Interviewer: The target is a DNA-binding helix-turn-helix protein from Bacillota, with this sequence: MEKFQVCNSVSVIRKERGYTQLKLAKLADFSQQYISNIERGVLIPSIAKAIKLAEVLGVCHGELFFKCEIKD

The starting antibody Fv is: VH: QVQLVQSGAEVKKPGASVKVSCKASGYSFNNRLFNWVRQAPGQGLEWMGDIYPGKGYTQYDKKFQGRVTMTRDTSISTAYMELSRLRSDDTAVYYCARLYLGGRRGSTEIVWGQGTTVTVSS VL: DIQMTQSPSFLSASVGDRVTITCRASQGFDDIFAWYQQKPEKAPKRLIYADGKLESGVPSRFSGSGSGTEFTLTISSLQPEDFATYYCQQTSGDAWTFGQGTKLEIK

This is the structural model for those sequences.
Amino acid sequence: MEKFQVCNSVSVIRKERGYTQLKLAKLADFSQQYISNIERGVLIPSIAKAIKLAEVLGVCHGELFFKCEIKD
Amino acid sequence: QVQLVQSGAEVKKPGASVKVSCKASGYSFNNRLFNWVRQAPGQGLEWMGDIYPGKGYTQYDKKFQGRVTMTRDTSISTAYMELSRLRSDDTAVYYCARLYLGGRRGSTEIVWGQGTTVTVSS
Amino acid sequence: DIQMTQSPSFLSASVGDRVTITCRASQGFDDIFAWYQQKPEKAPKRLIYADGKLESGVPSRFSGSGSGTEFTLTISSLQPEDFATYYCQQTSGDAWTFGQGTKLEIK
Repeated sequence: MEKFQVCNSVSVIRKERGYTQLKLAKLADFSQQYISNIERGVLIPSIAKAIKLAEVLGVCHGELFFKCEIKD
Repeated sequence: QVQLVQSGAEVKKPGASVKVSCKASGYSFNNRLFNWVRQAPGQGLEWMGDIYPGKGYTQYDKKFQGRVTMTRDTSISTAYMELSRLRSDDTAVYYCARLYLGGRRGSTEIVWGQGTTVTVSS
Repeated sequence: DIQMTQSPSFLSASVGDRVTITCRASQGFDDIFAWYQQKPEKAPKRLIYADGKLESGVPSRFSGSGSGTEFTLTISSLQPEDFATYYCQQTSGDAWTFGQGTKLEIK
């Protein structure tokens, strides 16, 4: 059975907005380290925090965080 | 239509202050930055700072720290930039600029106000 | 403090020429950059943003690339409407930094 993981496009989208990790963190009331951990896949935020981040970036949260597959 | 409409031209004496307004039409006033950029005659673009209207967070370039104040009034979708202790080298066109989205991911646009000419003459 | 240096500051070229404008930052950055075109008495117009993406409605003869401390704007075949002043811009931390500009004139 293949497992799945949650992937994200935070880095791509924030760069399209011209935001550094620090700027995005300030706007979303997160730490810069938290943004970095999300982008690296170390941390999956709660749905509430994912929605907040998506709102700051001006996208639907499903476009920001999505299912991706992991092969064995 | 998405537009940024700025206040009209101003003539000021050295030592005075000027406050330029930038009214946004369209959606998402609270969750998009307003950037302020000026351009002196015959010169390049100079970023002054930004404001995030939803929380009122500001950031100013070092050159203007202590002389610039950026504010907003969310009830009328308007951002403001105030520059105090004006000098003749503050004579410039002052622009506001914002990122606008078309409602779908991947559609982005930067929109500029028409510019506000501020002339500081002794 | 990050400084942005464009080269050349002034460029004279003919219609149909390929032109390249280079921008160098004094420090490395996270590869977020933009290129703007400005015609006299007009607000700047963004051409290239993010990691080299082309703005909607900008002709494909414009392209941007770069990373680290250097990025470029290329116009593959210069057209009459391309004579303007061009500015590079990058974000460092949470601030915008512009280059000094390159004035592109018709030869």

Designer: Every structure and binding outcome here is computed, not measured.

Interviewer: Numbering sequentially along each chain, the first step changes heavy-chain tyrosine 52 to methionine, in CDR-H2. Is that likely to hurt the interaction?

Designer: Yes, it is predicted to. Neither version has a reliable placement on the target, so contacts can't explain why. The starting design remains the parent sequence, which only an improvement replaces.

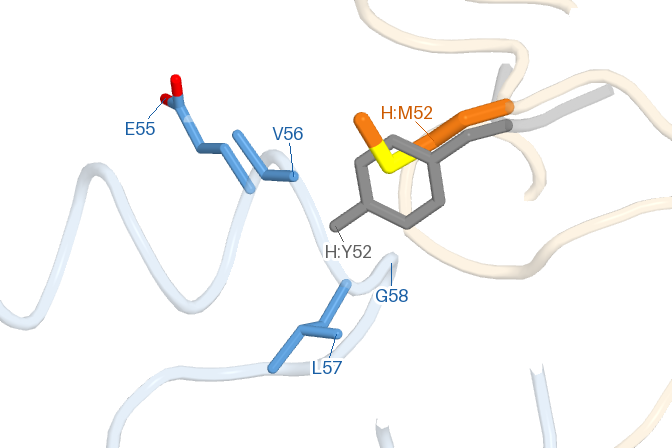
Heavy-chain tyrosine 52 (gray) to methionine (orange), with the old binder laid onto the new pose near target Glu55 to Gly58 (blue). Throughout, dashed lines are the polar contacts of just the one model drawn; the description keeps to bonds found in a majority of the models.

Interviewer: Weaker or stronger: the binder with light-chain glycine 52 to asparagine, in CDR-L2?

Designer: Much stronger in the prediction, and it becomes the parent sequence. The complex now has a credible pose, although Asn52 makes no consistent target contact. Replacing a flexible glycine may steady the loop.

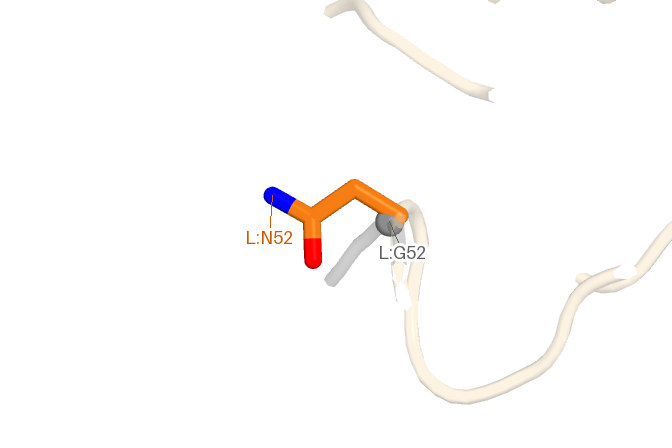
Light-chain glycine 52 to asparagine, with no target residue near enough to draw.

Interviewer: Next, heavy-chain tyrosine 52 to glycine comes with light-chain aspartate 30 to leucine, in CDR-L1. The tyrosine rests against target Leu27. The aspartate forms a salt bridge with target Arg14, touches Thr20 and hydrogen-bonds to the Gln21 backbone. Positive, negative or null for affinity?

Designer: Strongly negative, as modelled. The binder loses its defined placement. Lost packing and lost polar bonds could both matter, and this step can't separate them.

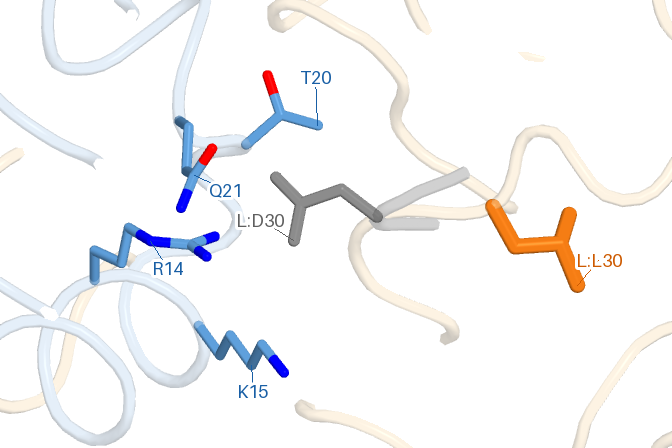
Light-chain aspartate 30 to leucine, overlaid on the earlier pose near target Arg14, Thr20 and Gln21.

Interviewer: Heavy-chain Leu99, in CDR-H3, lies against target Arg17. Would leucine 99 to lysine hurt?

Designer: Yes, predicted binding falls sharply, and no dependable pose remains. Lysine probably brings an unwelcome positive charge beside that arginine.

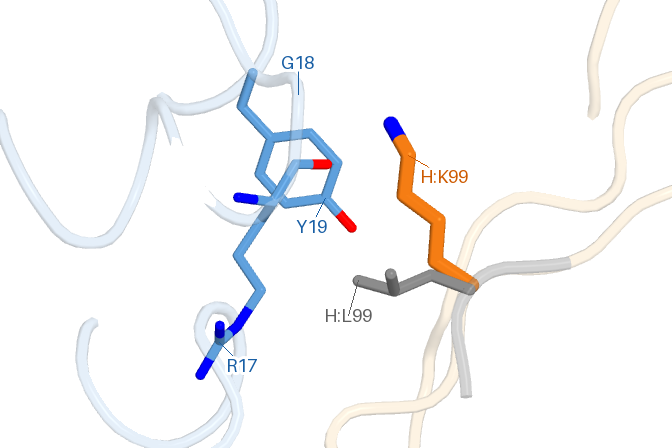
Heavy-chain leucine 99 to lysine, overlaid on the earlier pose near target Arg17, Gly18 and Tyr19.

Interviewer: Light-chain Ile32, in CDR-L1, nestles against target Lys15, Gly18, Tyr19 and Thr20. Weaker or stronger with isoleucine 32 to glutamine?

Designer: Much weaker, by prediction, with the placement uncertain. This spot, where a target helix runs into a loop, seems to want a hydrophobic side chain more than a polar amide.

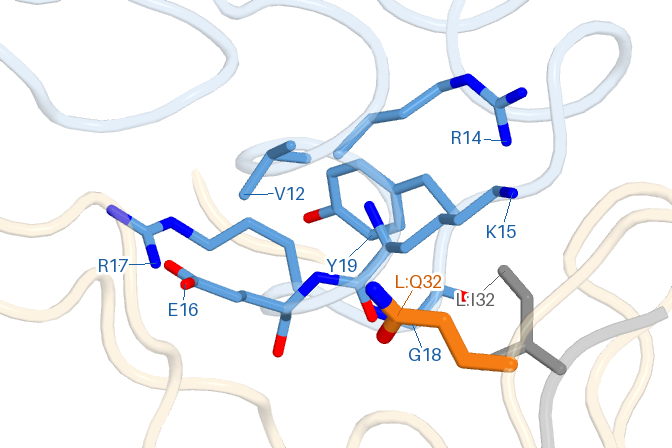
Light-chain isoleucine 32 to glutamine, overlaid on the earlier pose near target Lys15, Gly18 and Tyr19.

Interviewer: At that same spot, rate light-chain isoleucine 32 to glutamate for affinity.

Designer: Strongly negative in the model, again without a trustworthy pose. Any attraction to target Lys15 apparently fails to replace the nonpolar packing, and burying a charge is costly.

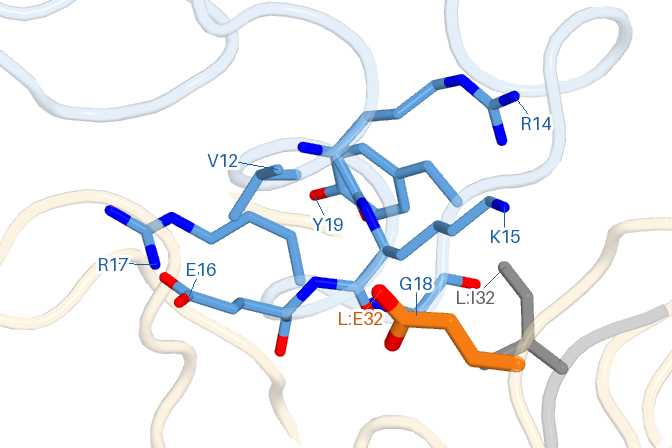
Light-chain isoleucine 32 to glutamate, overlaid on the earlier pose near target Lys15, Glu16 and Tyr19.

Interviewer: Light-chain Gly93, in CDR-L3, hydrogen-bonds through its backbone to target Thr20. Is glycine 93 to methionine likely to hurt?

Designer: Yes, a large loss is predicted. Methionine holds no lasting contact. Light-chain Asp94 gains a hydrogen bond to the target's Lys23 backbone, but heavy-chain Tyr57 stops packing against target Asp29, and heavy-chain Arg32 approaches the like-charged target Arg17. The added bulk may shift the whole interface.

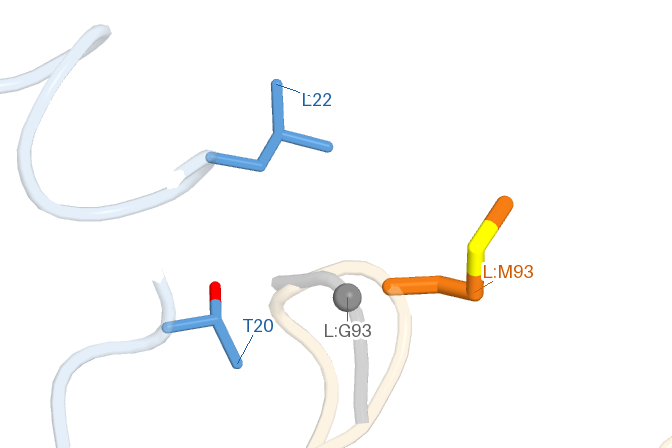
Light-chain glycine 93 to methionine beside target Thr20 and Leu22.

Interviewer: Back to the heavy-chain leucine against target Arg17. Weaker or stronger with leucine 99 to tryptophan?

Designer: Far weaker, as computed, with no settled pose. The large ring probably doesn't fit. Taken with lysine, that suggests both size and nonpolar character matter here.

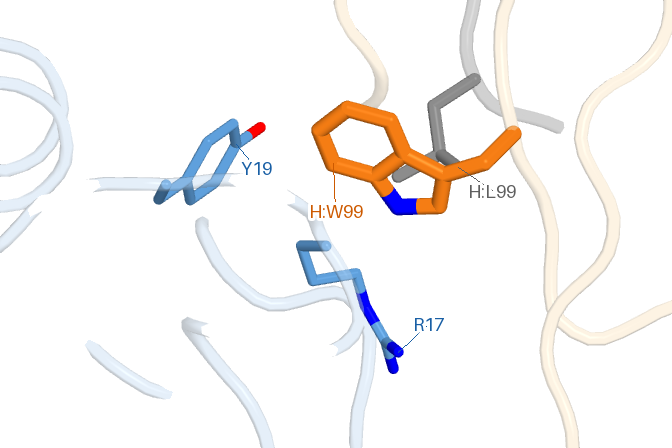
Heavy-chain leucine 99 to tryptophan with target Arg17 and Tyr19.

Interviewer: Rate light-chain glycine 93 to aspartate, at the position whose backbone bonds to target Thr20.

Designer: Negative for predicted affinity. Aspartate only grazes Thr20 and that bond is lost, although light-chain Asp94 again gains one to the target's Lys23 backbone. As with methionine, a side chain here seems to prevent the close approach that glycine allows.

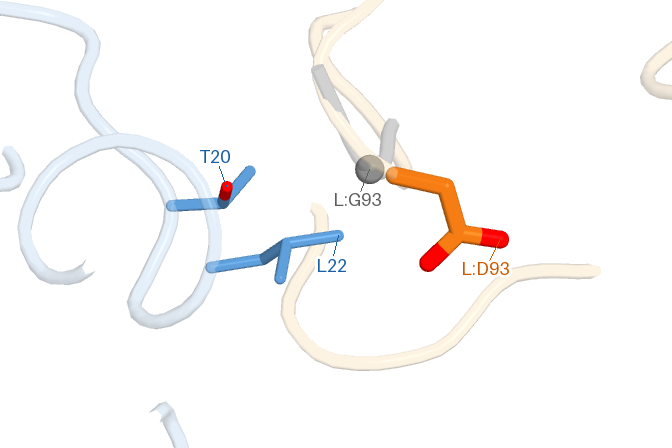
Light-chain glycine 93 to aspartate beside target Thr20 and Leu22.

Interviewer: Would heavy-chain leucine 33 to isoleucine, together with light-chain aspartate 30 to asparagine, hurt? The leucine, in CDR-H1, contacts target Tyr19, Lys23 and Leu27, while the aspartate meets target Arg14, Thr20 and Gln21.

Designer: Yes, severely in the prediction, and the pose becomes unreliable. Isoleucine branches closer to the backbone and may fit poorly, while asparagine lacks the charge for a salt bridge. Either mutation, or both, could be responsible.

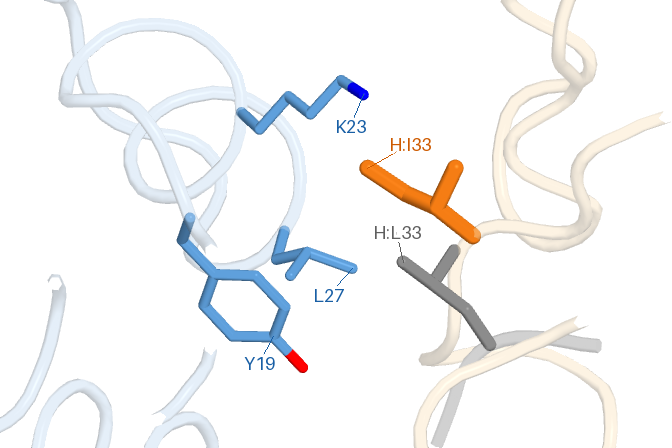
Heavy-chain leucine 33 to isoleucine with target Tyr19, Lys23 and Leu27.

Interviewer: Light-chain Ala50, in CDR-L2, brushes target Lys15 and Glu16. Weaker or stronger with alanine 50 to aspartate?

Designer: Much weaker, as modelled, with no clear placement. Aspartate may be repelled by Glu16, or may crowd a space that suits a methyl group.

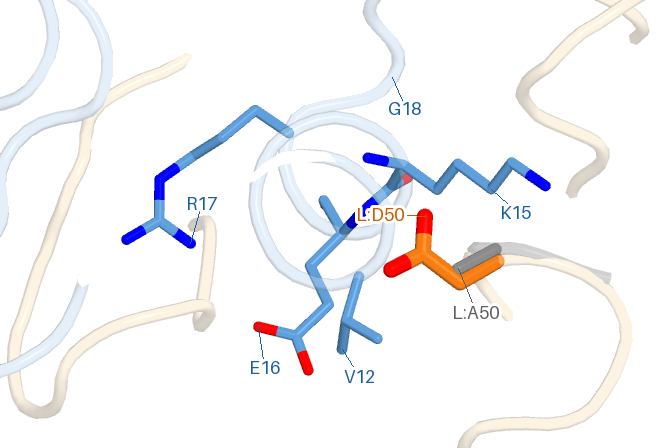
Light-chain alanine 50 to aspartate, overlaid on the earlier pose near target Lys15 and Glu16.

Interviewer: Rate heavy-chain tyrosine 52 to methionine again, now in a parent sequence where the ring lies against target Leu27.

Designer: Strongly negative, by prediction. Methionine still reaches Leu27, but heavy-chain Lys55 loses its salt bridge to target Asp29, and heavy-chain Arg32 draws near target Arg17. The rigid ring may help position its neighbors in a way a flexible chain cannot.

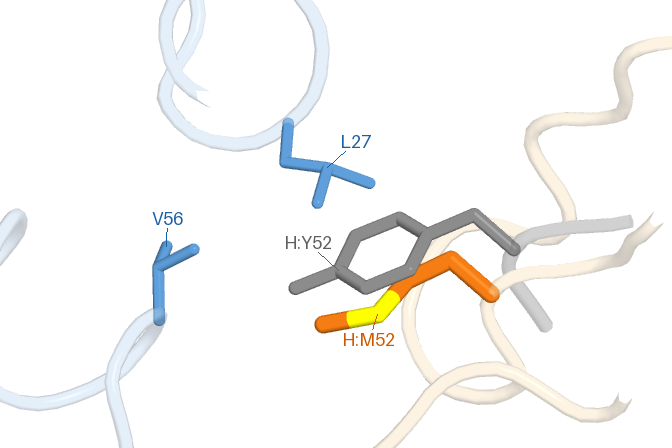
Heavy-chain tyrosine 52 to methionine with target Leu27 and Val56.

Interviewer: Weaker or stronger with heavy-chain leucine 101 to tyrosine plus glutamate 109 to lysine, both in CDR-H3? The leucine touches target Arg17 and Gly58, and the glutamate has no regular target partner.

Designer: Stronger, as computed, so both mutations enter the parent sequence. Tyr101 keeps those contacts and adds target Leu57, while Lys109 makes no persistent contact. The broader ring plausibly covers more surface, but the charge reversal could contribute too, and neither is tested alone.

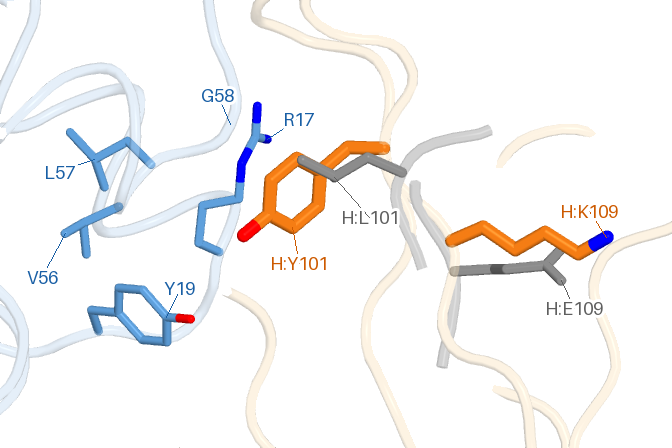
Heavy-chain leucine 101 to tyrosine and glutamate 109 to lysine, with target Arg17, Leu57 and Gly58.

Interviewer: Is light-chain aspartate 30 to lysine, with light-chain glycine 93 to tyrosine, likely to hurt? Both old residues contact target Thr20, and the aspartate also engages target Arg14 and Gln21.

Designer: Yes, a steep drop is expected. Lys30 finds no stable partner, and Tyr93 only skims Thr20. Light-chain Asp94 loses its backbone hydrogen bond to target Lys23, which gains a bond with heavy-chain Gln59. Repulsion from Arg14 and crowding by the ring are both possible causes.

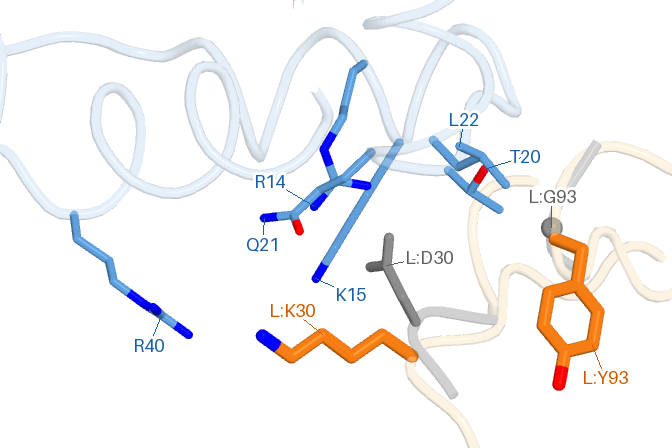
Light-chain aspartate 30 to lysine and glycine 93 to tyrosine, with target Arg14, Thr20, Gln21 and Leu22.

Interviewer: Heavy-chain Asp50, in CDR-H2, forms a salt bridge with target Lys23. Weaker or stronger with aspartate 50 to arginine?

Designer: Far weaker in the model, with no convincing pose. The mutation likely trades an attraction for a bulky, repelling charge.

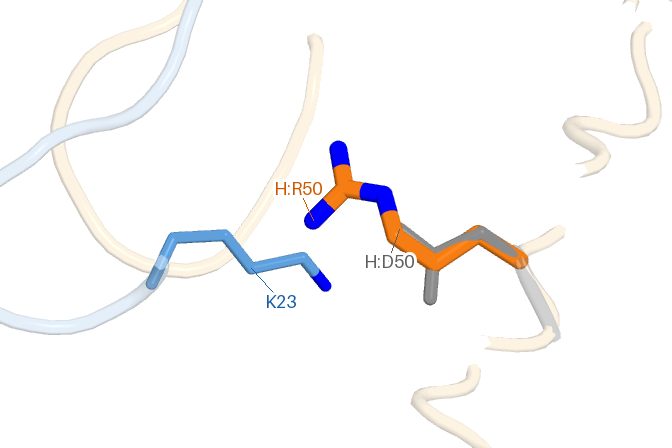
Heavy-chain aspartate 50 to arginine, overlaid on the earlier pose near target Lys23.

Interviewer: Rate heavy-chain glycine 106 to glutamate. This CDR-H3 glycine hydrogen-bonds through its backbone to target Glu16.

Designer: Null, most likely. Predicted binding is about the same, so the parent sequence stays. The glutamate keeps no consistent contact, which suggests that bond is dispensable.

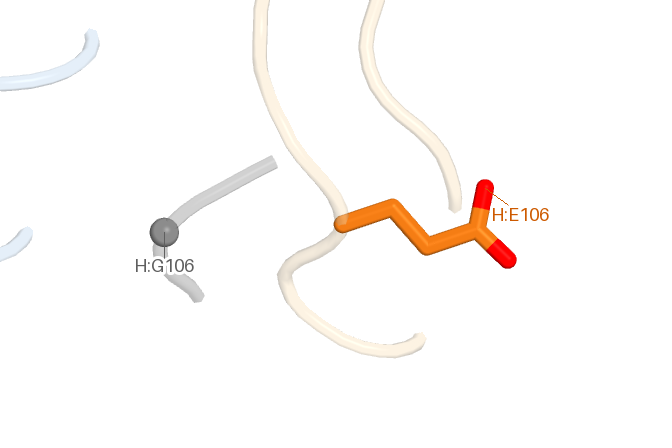
Heavy-chain glycine 106 to glutamate, with the old binder laid onto the new pose and no target residue near enough to draw.

Interviewer: Light-chain Asp31, in CDR-L1, has no lasting target contact. Would aspartate 31 to serine hurt?

Designer: No, it is predicted to help, and it joins the parent sequence. Serine just brushes target Thr20. Next door, light-chain Asp30 gives up its salt bridge to target Arg14, but packs against target Gln21 and adds hydrogen bonds to target Gln32 and the Leu22 backbone. Removing the adjacent negative charge may let it settle at the start of that target helix.

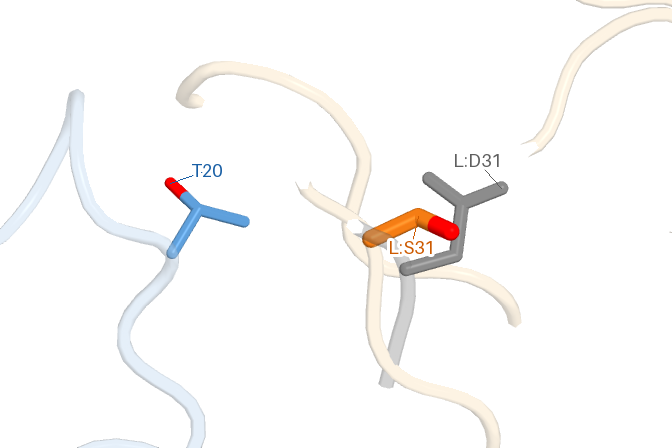
Light-chain aspartate 31 to serine beside target Thr20.

Interviewer: Light-chain Asp30 now meets target Thr20, Gln21, Leu22 and Gln32. Weaker or stronger with aspartate 30 to leucine alone?

Designer: Weaker, by prediction. Leucine makes only a glancing contact with Thr20. Its side chain can't accept hydrogen bonds, which probably explains the loss.

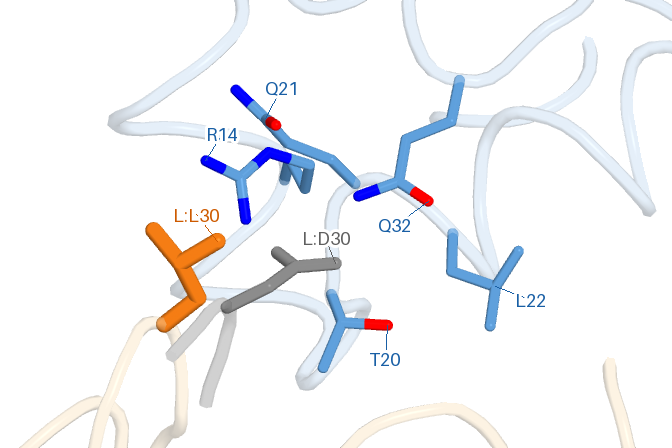
Light-chain aspartate 30 to leucine with target Thr20, Gln21, Leu22 and Gln32.

Interviewer: Which design comes out best?

Designer: The one with light-chain Ser31 and Asn52 and heavy-chain Tyr101 and Lys109. It has a well-defined modelled interface and is predicted to bind far better than the start: VH: QVQLVQSGAEVKKPGASVKVSCKASGYSFNNRLFNWVRQAPGQGLEWMGDIYPGKGYTQYDKKFQGRVTMTRDTSISTAYMELSRLRSDDTAVYYCARLYYGGRRGSTKIVWGQGTTVTVSS VL: DIQMTQSPSFLSASVGDRVTITCRASQGFDSIFAWYQQKPEKAPKRLIYADNKLESGVPSRFSGSGSGTEFTLTISSLQPEDFATYYCQQTSGDAWTFGQGTKLEIK

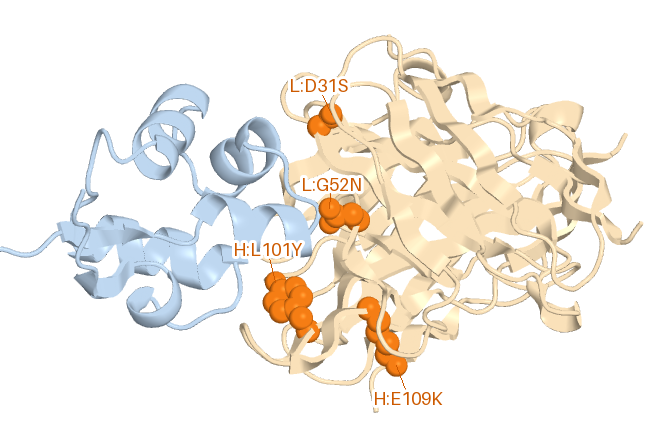
The final complex, with the target pale blue, the binder pale orange and the changed side chains as orange spheres.

Interviewer: So what does this target want from a binder?

Designer: The predictions favor snug nonpolar packing, with light-chain Ile32 against target Lys15 and Gly18 to Thr20, heavy-chain Leu33 against target Tyr19, Lys23 and Leu27, and heavy-chain Leu99 against target Arg17. Aromatic rings extend this, with heavy-chain Tyr52 on target Leu27 and heavy-chain Tyr101 reaching target Leu57, although heavy-chain positions 33 and 101 are never varied alone.

They also favor aspartates at heavy-chain 50, facing target Lys23, and light-chain 30, bonding to target Gln21, Leu22 and Gln32. Further modelled salt bridges, not directly tested, join heavy-chain Lys55 to target Asp29, light-chain Lys53 to target Glu16 and light-chain Asp94 to target Lys26.

In the light chain, they prefer the small Gly93 and Ala50, along with Asn52 and Ser31, which seem to help indirectly. They disfavor positive charge facing target Arg17 or Lys23, negative charge at light-chain 50, polar replacements for light-chain Ile32, and extra bulk at heavy-chain 99 or light-chain 93.